The target is a DUF6265 domain-containing protein from Bacteroidota. Its binding site spreads across a set of β-strands and their adjoining loops, and presents a mixture of hydrophobic, polar and charged side chains.

Target sequence: MILSRHFKSQLLTLACVTLAYTGSYAQQKSSPIAQAKWLIGSWRNQSAKTLDTETWNKLNDSTFLGRSYSLAGTDTVSSEHIRLEQHVGKLYYIPTVKNQNNGKAVTFTLTSVNKKQLVFENPEHDFPQKITYTQITKDSLLAEISGLRKGKLKAIQFPMKRVK

The starting design is a largely helical minibinder of 82 residues: RRRSSFDASAGMLSNPMATLIVYLLRAARGGKPVSLSAIASDPELKRRALREFVRRITPEERRALGFDSDEEAREEYREFLQ

Here is the predicted structure of the unmutated complex.
């Protein structure tokens, strides 16, 4: 009787320790750039008057490269190169617009991420201060730029479909 | 390119106002190509582009650009081309 109770108590103690291990390991998460993997591919927004395209490619495990073009009819109006770079567990969104700021980059930092959304911010930028990519379906996303402009909260949205 | 605070945007995806301005002025010119830099450097093209923008932008396009009124859109356009 006495030995049987002590044995059951030790078995319960071991089970509790095992459960604590699994709890600790459940907090380990994928890297920030891995959570942006759904962005890889080609995307298009066709409106009545204009066409926007954006293409994302993986360069390596810490860098994605984006390119975007805006067309008015057959004329390319603007083009943009974008780097998505991971450094020390942080993710940076670095757009460069040809013929603006002498090609110098403006850096936005990832401030919020989940399975469906990436939020990048630069509070020191004039406009936008925030860039959001939201996955709506496997083949559709909503990109948004937003921030304060002349004391008013403004947002511009770019609904995009994946090109197959 | 040098003075519009709107032009200092992150350049994410595109500047939808710039693209629409080029489209509308091109349409008014019978399809003849025109660049943003040509518009920015020519006072007559600026005035013509402003007229076409204000005249031809739809309420849906105005809201998609984040403007609450035609007057706000006109003021942002003037700043954009400065």
């Amino acid at each position: 009787m006495i030995l049987s109770r002590h044995f059951k108590s030790q078995l319960l103690t071991l089970a509790c320790v095992t459960l604590a291990y699994t709890g600790s390991y459940a907090q380990q998460k994928s890297s920030p750039i891995a959570q942006a993997k759904w962005l890889i591919g080609s995307w298009r927004n066709q409106s009545a008057k204009t066409l926007d395209t954006e293409t994302w490619n993986k360069l390596n495990d810490s860098t994605f490269l984006g390119r975007s073009y805006s067309l008015a009819g057959t004329d390319t109006v603007s083009s943009e190169h974008i780097r998505l770079e991971q450094h020390v567990g942080k993710l940076y969104y670095i757009p460069t617009v040809k013929n603006q700021n002498n090609g110098k980059a403006v850096t936005f930092t990832l401030t919020s991420v989940n399975k469906k959304q990436l939020v990048f911010e630069n509070p020191e930028h004039d406009f936008p201060q925030k860039i959001t990519y939201t996955q709506i379906t496997k083949d559709s996303l909503l990109a948004e730029i937003s921030g304060l402009r002349k004391g008013k909260l403004k947002a511009i949205q770019f609904p995009m479909k994946r090109v197959k | 390119r040098r003075r519009s605070s709107f032009d200092a945007s992150a350049g994410m995806l595109s500047n939808p106002m710039a693209t629409l301005i080029v489209y509308l002025l091109r349409a008014a010119r019978g399809g003849k190509p025109v660049s943003l830099s040509a518009i920015a450097s020519d006072p007559e093209l600026k005035r013509r582009a402003l007229r076409e923008f204000v005249r031809r932008i739809t309420p849906e396009e105005r809201r998609a650009l984040g403007f609450d009124s035609d007057e706000e859109a006109r003021e942002e356009y003037r700043e954009f081309l400065q």

All structures here are modeled, and every effect on binding is a prediction, not a measurement. Each step makes one mutation in the working design, meaning the best design so far, and is judged against it.

The first step makes Glu76Asp in helix 5 of the binder, where the glutamate lies against target Arg149 and forms salt bridges with it and with target Lys150. The change is predicted to be neutral for binding and is not kept. Asp76 pairs only with Lys150, and binder Glu79 also loses its bridge to Arg149. Keeping a negative charge beside these basic residues may be enough in this setting, despite the shorter reach.

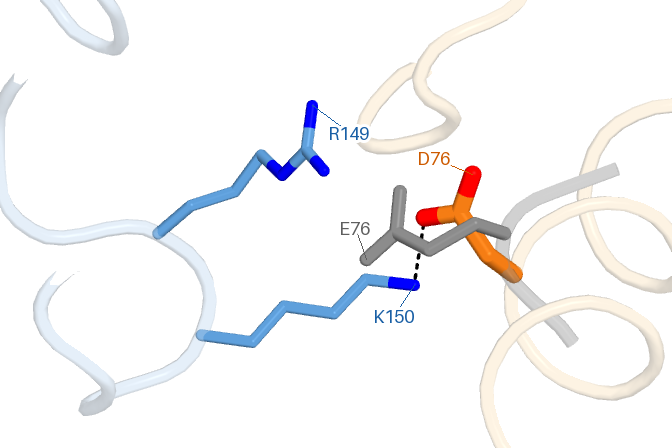
Glu76Asp beside target Arg149 and Lys150, with the old side chain in gray, the new one in orange and target residues in blue. In every panel, a dashed line is a polar contact in that particular model; the text counts only contacts that most of the models share.

Val34Lys alters a binder loop residue that only grazes target Asp75. The variant is predicted to bind far less strongly than the working design and is discarded. The model cannot place it reliably on the target. So slight an original contact does not explain the loss, although the valine may help support the binder's own fold.

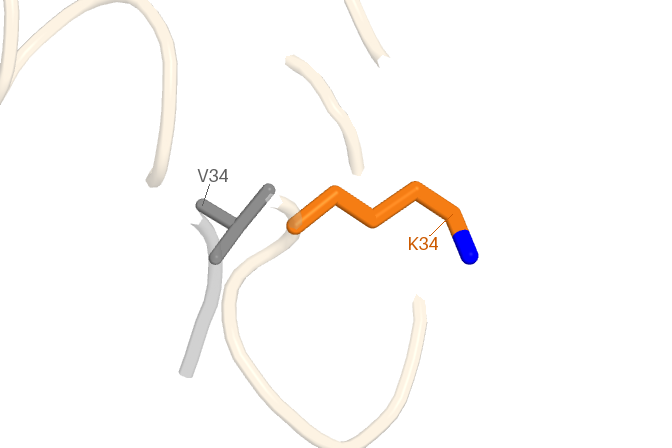
Val34Lys in the binder, with no target residue near enough to be drawn.

Phe6Trp enlarges an aromatic residue in the binder's N-terminal loop that makes marginal contact with target Ile156. With this mutation, the binder is expected to hold the target about as strongly, and Phe6 stays. The tryptophan does rest against Ile156, which suggests that extra hydrophobic contact from this position adds little.

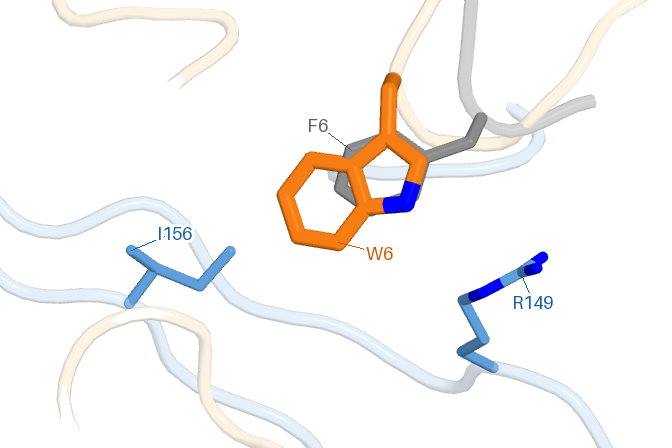
Phe6Trp with target Arg149 and Ile156.

Asp7Thr removes a charge from the same loop, where the aspartate just brushes target Gln100. Relative to the working design, predicted affinity remains near baseline, and the mutation is not retained. Thr7 makes no persistent contact with the target, so there is probably little to lose or gain in this exchange.

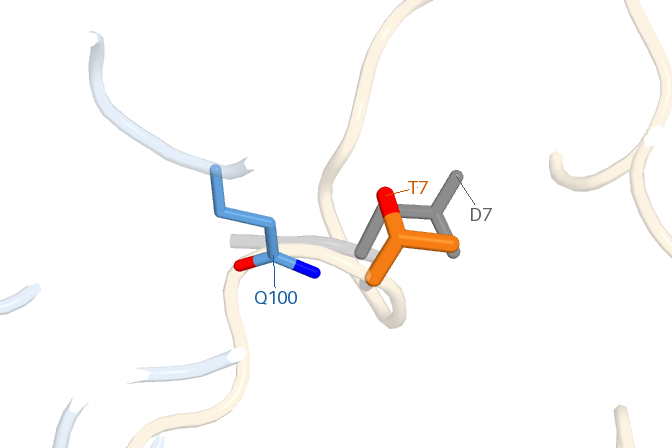
Asp7Thr near target Gln100.

Leu65Glu puts an acid in binder helix 4, replacing a leucine that scarcely reaches target Ile156. The change is predicted to hurt binding severely and is dropped. No dependable bound arrangement emerges. The leucine's faint target contact cannot account for this; one possibility is that a charge disrupts hydrophobic packing among the binder's helices.

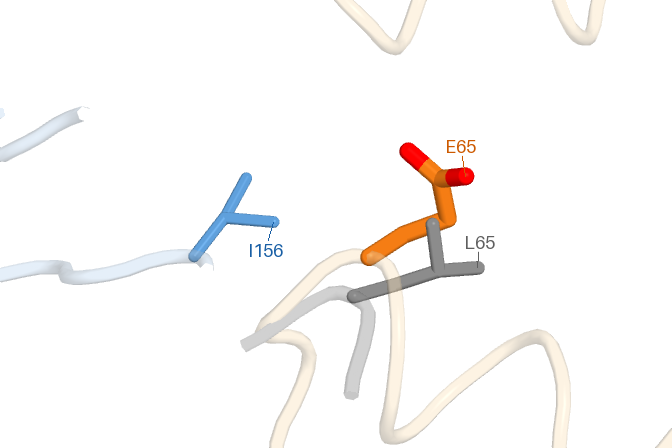
Leu65Glu near target Ile156.

Arg1Asn changes the binder's first residue, which has no lasting contact with the target. In the model, the variant binds about as strongly as the working design, which remains the starting sequence. Asn1 is equally detached. Elsewhere, binder Ser5 loses its hydrogen bond to target Arg149 and binder Ala10 leaves target Pro128, apparently at little cost.

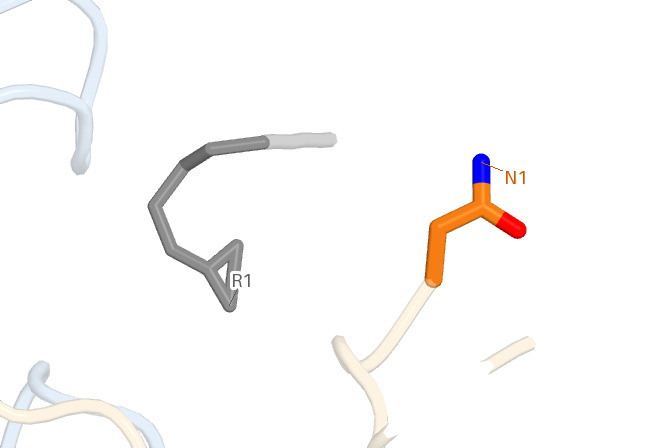
Arg1Asn, with the old binder laid onto the new pose and no target residue close enough to be drawn.

Pro16Ala falls in binder helix 1, where the proline ring sits against target Ile156 and Phe158. Carrying this mutation, the binder is predicted to bind more strongly, and it becomes the working design. Ala16 itself only skims Phe158, but its neighbors rearrange. Binder Leu13 shifts from target Phe158 to Ile156, binder Asn15 gains a hydrogen bond to target Ser78, and binder Thr19 reaches target Leu71. Binder Val22 and Leu36 lose their contacts with target Ala72 and Val77, respectively. Alanine is smaller than proline and restores a backbone NH, so it plausibly lets the helix settle more favorably on the strands.

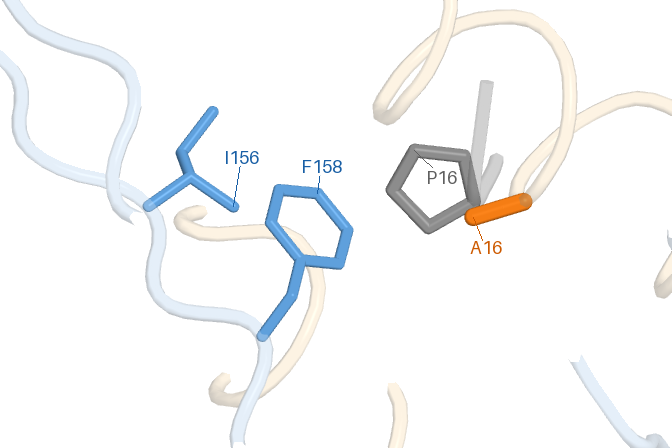
Pro16Ala with target Ile156 and Phe158.

Glu76Asp is now made in the Ala16 background, where the binder's glutamate bridges to target Arg149 and Lys150. Against this working design, it lowers predicted affinity and is set aside. Asp76 again keeps only Lys150, and binder Glu79 again loses Arg149. Binder Arg26 also gives up a hydrogen bond to the backbone of target Ala72, while binder Leu36 regains target Val77. The shorter acid may shift the whole binder slightly in this background, which could explain why a previously neutral mutation now carries a cost.

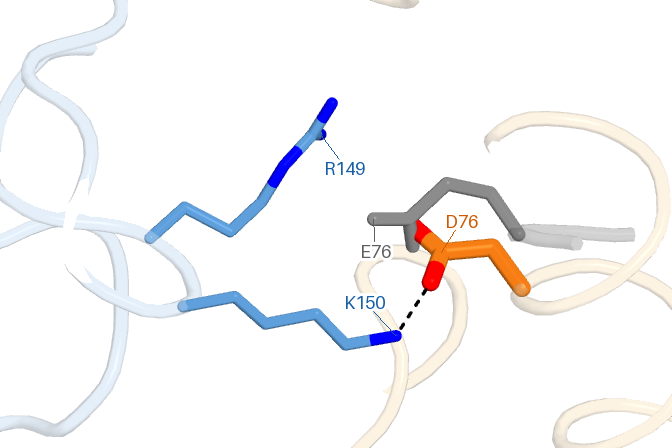
Glu76Asp with target Arg149 and Lys150.

Arg26Leu replaces the helix 1 arginine that hydrogen bonds to the backbone of target Ala72 and forms a salt bridge with target Asp75. The change is computed to hurt binding greatly, so Arg26 stays. The variant finds no well-defined position on the target. Leucine can supply neither polar interaction, and their loss probably unfastens this end of the helix.

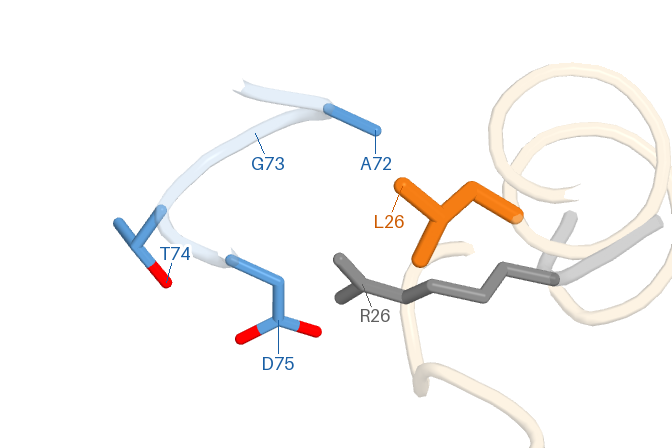
Arg26Leu, with the variant laid onto the earlier design's pose, beside target Ala72, Gly73, Thr74 and Asp75.

Glu76Lys reverses the charge of the helix 5 residue that pairs with target Arg149 and Lys150. This variant is expected to bind far less strongly than the working design and is rejected. Its placement on the target is too uncertain to assign contacts. Repulsion from the basic patch is the likely cause, consistent with the much milder effects of aspartate, which preserves the negative charge.

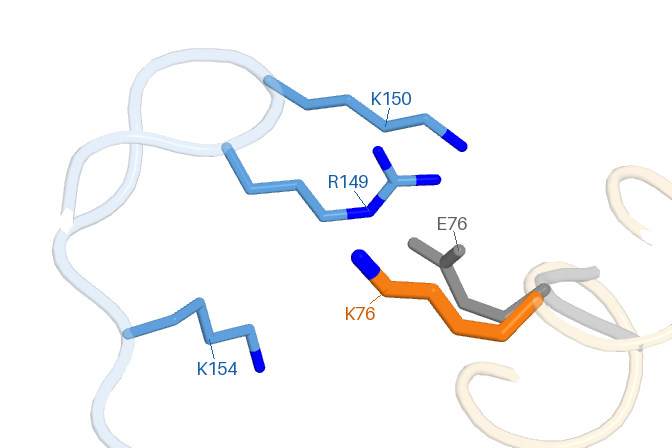
Glu76Lys, with the variant laid onto the earlier design's pose, beside target Arg149, Lys150 and Lys154.

Thr19Leu puts a larger, nonpolar side chain in binder helix 1, where the threonine is surrounded by target Thr50, Ser70, Leu71, Ala72 and Val77. With leucine here, the binder is predicted to bind much more weakly, and the working design is unchanged. The model yields no convincing complex. The space seems too tight for leucine, which would push the helix away from the strands.

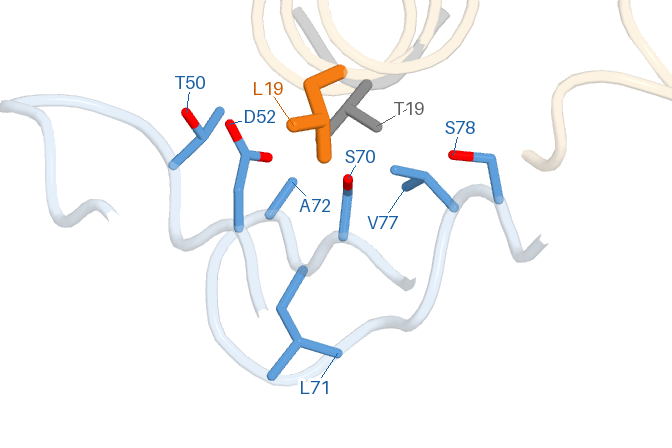
Thr19Leu among target Thr50, Asp52, Ser70, Leu71, Ala72, Val77 and Ser78.

Thr19Ala trims the same closely surrounded threonine to a methyl side chain. With the working design as the baseline, it raises predicted affinity and is carried forward alongside Ala16. Ala19 still touches target Thr50, Ser70 and Val77, but no longer Leu71 or Ala72. Binder Arg3, Ala8 and Leu13 gain contacts with target Asp126, Thr96 and Ile145, respectively, while binder Tyr23 leaves target Ala72. Together with the leucine result, this suggests that less bulk at position 19 lets other parts of the binder fit better.

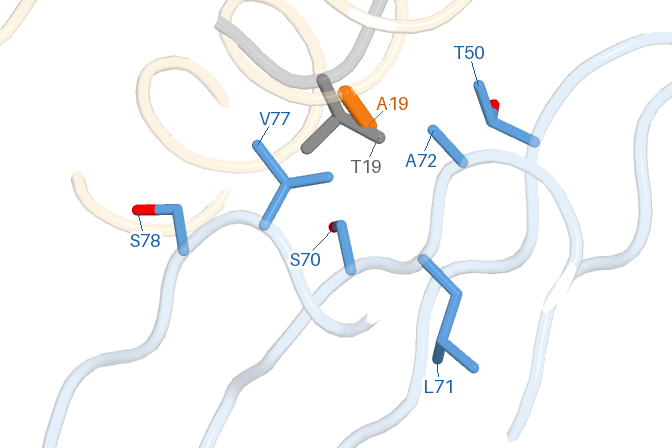
Thr19Ala among target Thr50, Ser70, Leu71, Ala72, Val77 and Ser78.

Tyr23Leu lies one turn farther along binder helix 1, where the tyrosine leans on target Lys49. The change is predicted to hurt binding badly and is not adopted. Leu23 touches both Lys49 and target Ala72, and the backbone of binder Asn15 gains a hydrogen bond to target Ser70. However, binder Arg3, Ala19 and Val22 part from target Asp126, Ser70 and Ala72, respectively. An aromatic ring offers a flat, electron-rich face to a lysine side chain, and leucine may be unable to replace that even while staying in contact.

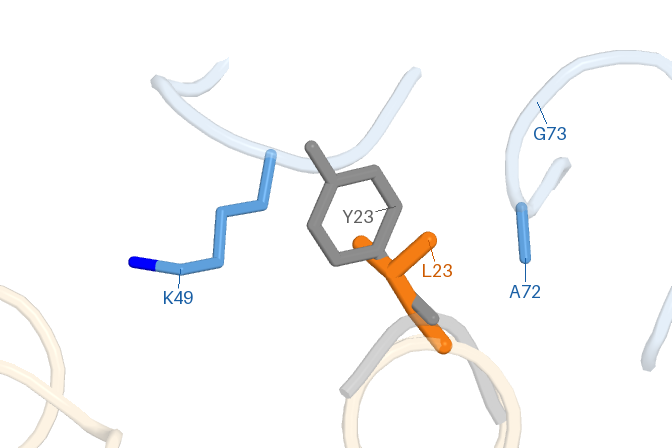
Tyr23Leu with target Lys49, Ala72 and Gly73.

Ala19Ser adds a hydroxyl to the binder residue nestled among target Thr50, Ser70 and Val77. The variant is predicted to bind more strongly than the working design and takes its place. Ser19 packs only against Thr50, and the backbone of binder Asn15 gains a hydrogen bond to Ser70. Binder Arg3 loses contact with target Asp126, and binder Ser9 loses a hydrogen bond to target His125. These contacts do not fully explain the gain, since the same Asn15 bond also appears with Tyr23Leu. Serine may suit this partly polar spot by offering threonine's hydroxyl without its extra methyl group, although no hydrogen bond from Ser19 to the target is evident.

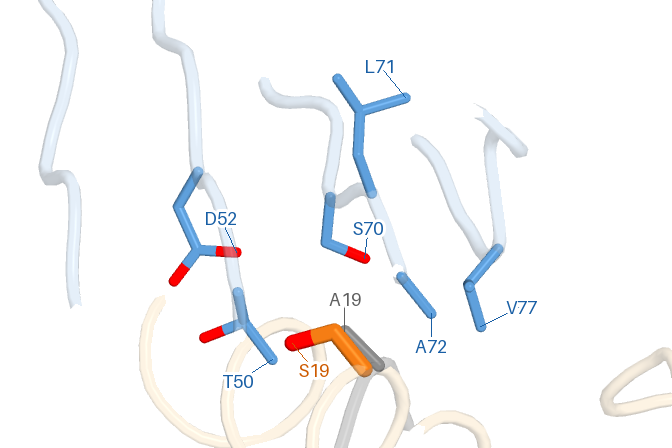
Ala19Ser among target Thr50, Asp52, Ser70, Leu71, Ala72 and Val77.

Tyr23Gln, made in the Ser19 background, exchanges the binder's ring against target Lys49 for a flexible amide side chain. So mutated, the binder is expected to bind far less strongly, and Tyr23 is retained. Gln23 makes only glancing contact with target Lys49, Leu71 and Ala72, while binder Asn15 picks up target Tyr69. Because neither a nonpolar nor a polar replacement serves, the tyrosine ring is probably what matters.

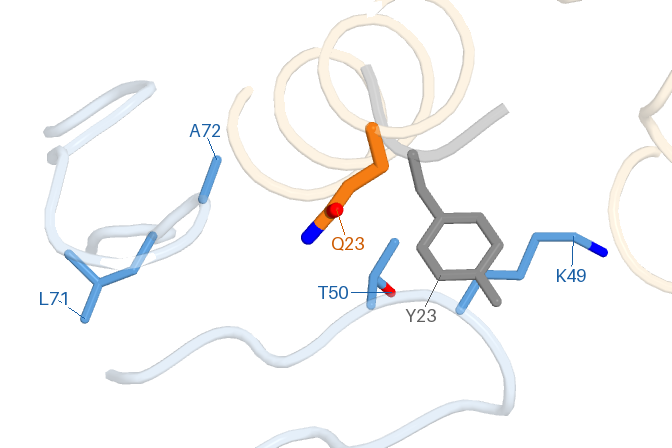
Tyr23Gln with target Lys49, Thr50, Leu71 and Ala72.

The best design overall carries Pro16Ala and Thr19Ser, the latter reached by way of alanine. It is predicted to bind far more strongly than the starting design, and its interface is modeled with confidence.

Final sequence: RRRSSFDASAGMLSNAMASLIVYLLRAARGGKPVSLSAIASDPELKRRALREFVRRITPEERRALGFDSDEEAREEYREFLQ

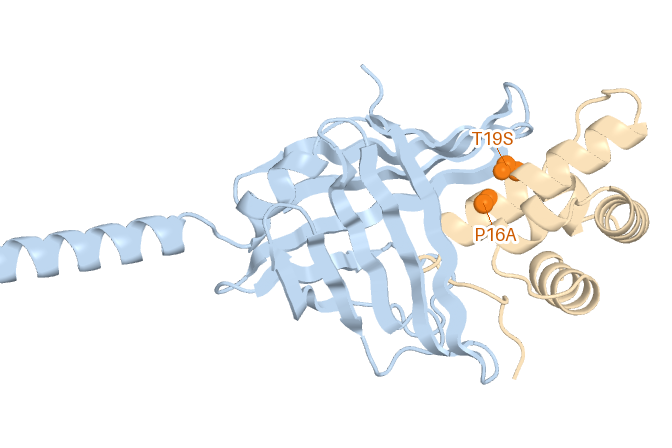
The whole final complex, with the target in pale blue, the binder in pale orange and the side chains changed by Pro16Ala and Thr19Ser as orange spheres.

For this target, the predictions favor a binder whose helix 1 lies close against the strands, with alanine preferred to proline at position 16 and a small residue at position 19. There, serine does best, followed by alanine and then threonine, with leucine far behind. In the final model, binder Met12 and Leu13 cover the hydrophobic patch of target Ala143, Ile145, Ile156 and Phe158, and binder Asn15 hydrogen bonds to target Ser70 and Ser78, though no step tests these positions. Farther along the helix, the predictions favor tyrosine at 23 against target Lys49, and arginine at 26 for target Asp75 and the Ala72 backbone.

The target's basic patch at Arg149 and Lys150 is best met in these models by an acid at binder position 76, preferably glutamate, with binder Glu79 alongside. The mutations tried at binder positions 1, 6 and 7 make little predicted difference. The predictions argue against bulk at position 19, losing the ring at 23, a nonpolar residue at 26 and a positive charge at 76. They also disfavor the charges tried at binder Val34 and Leu65, even though both residues hardly touch the target.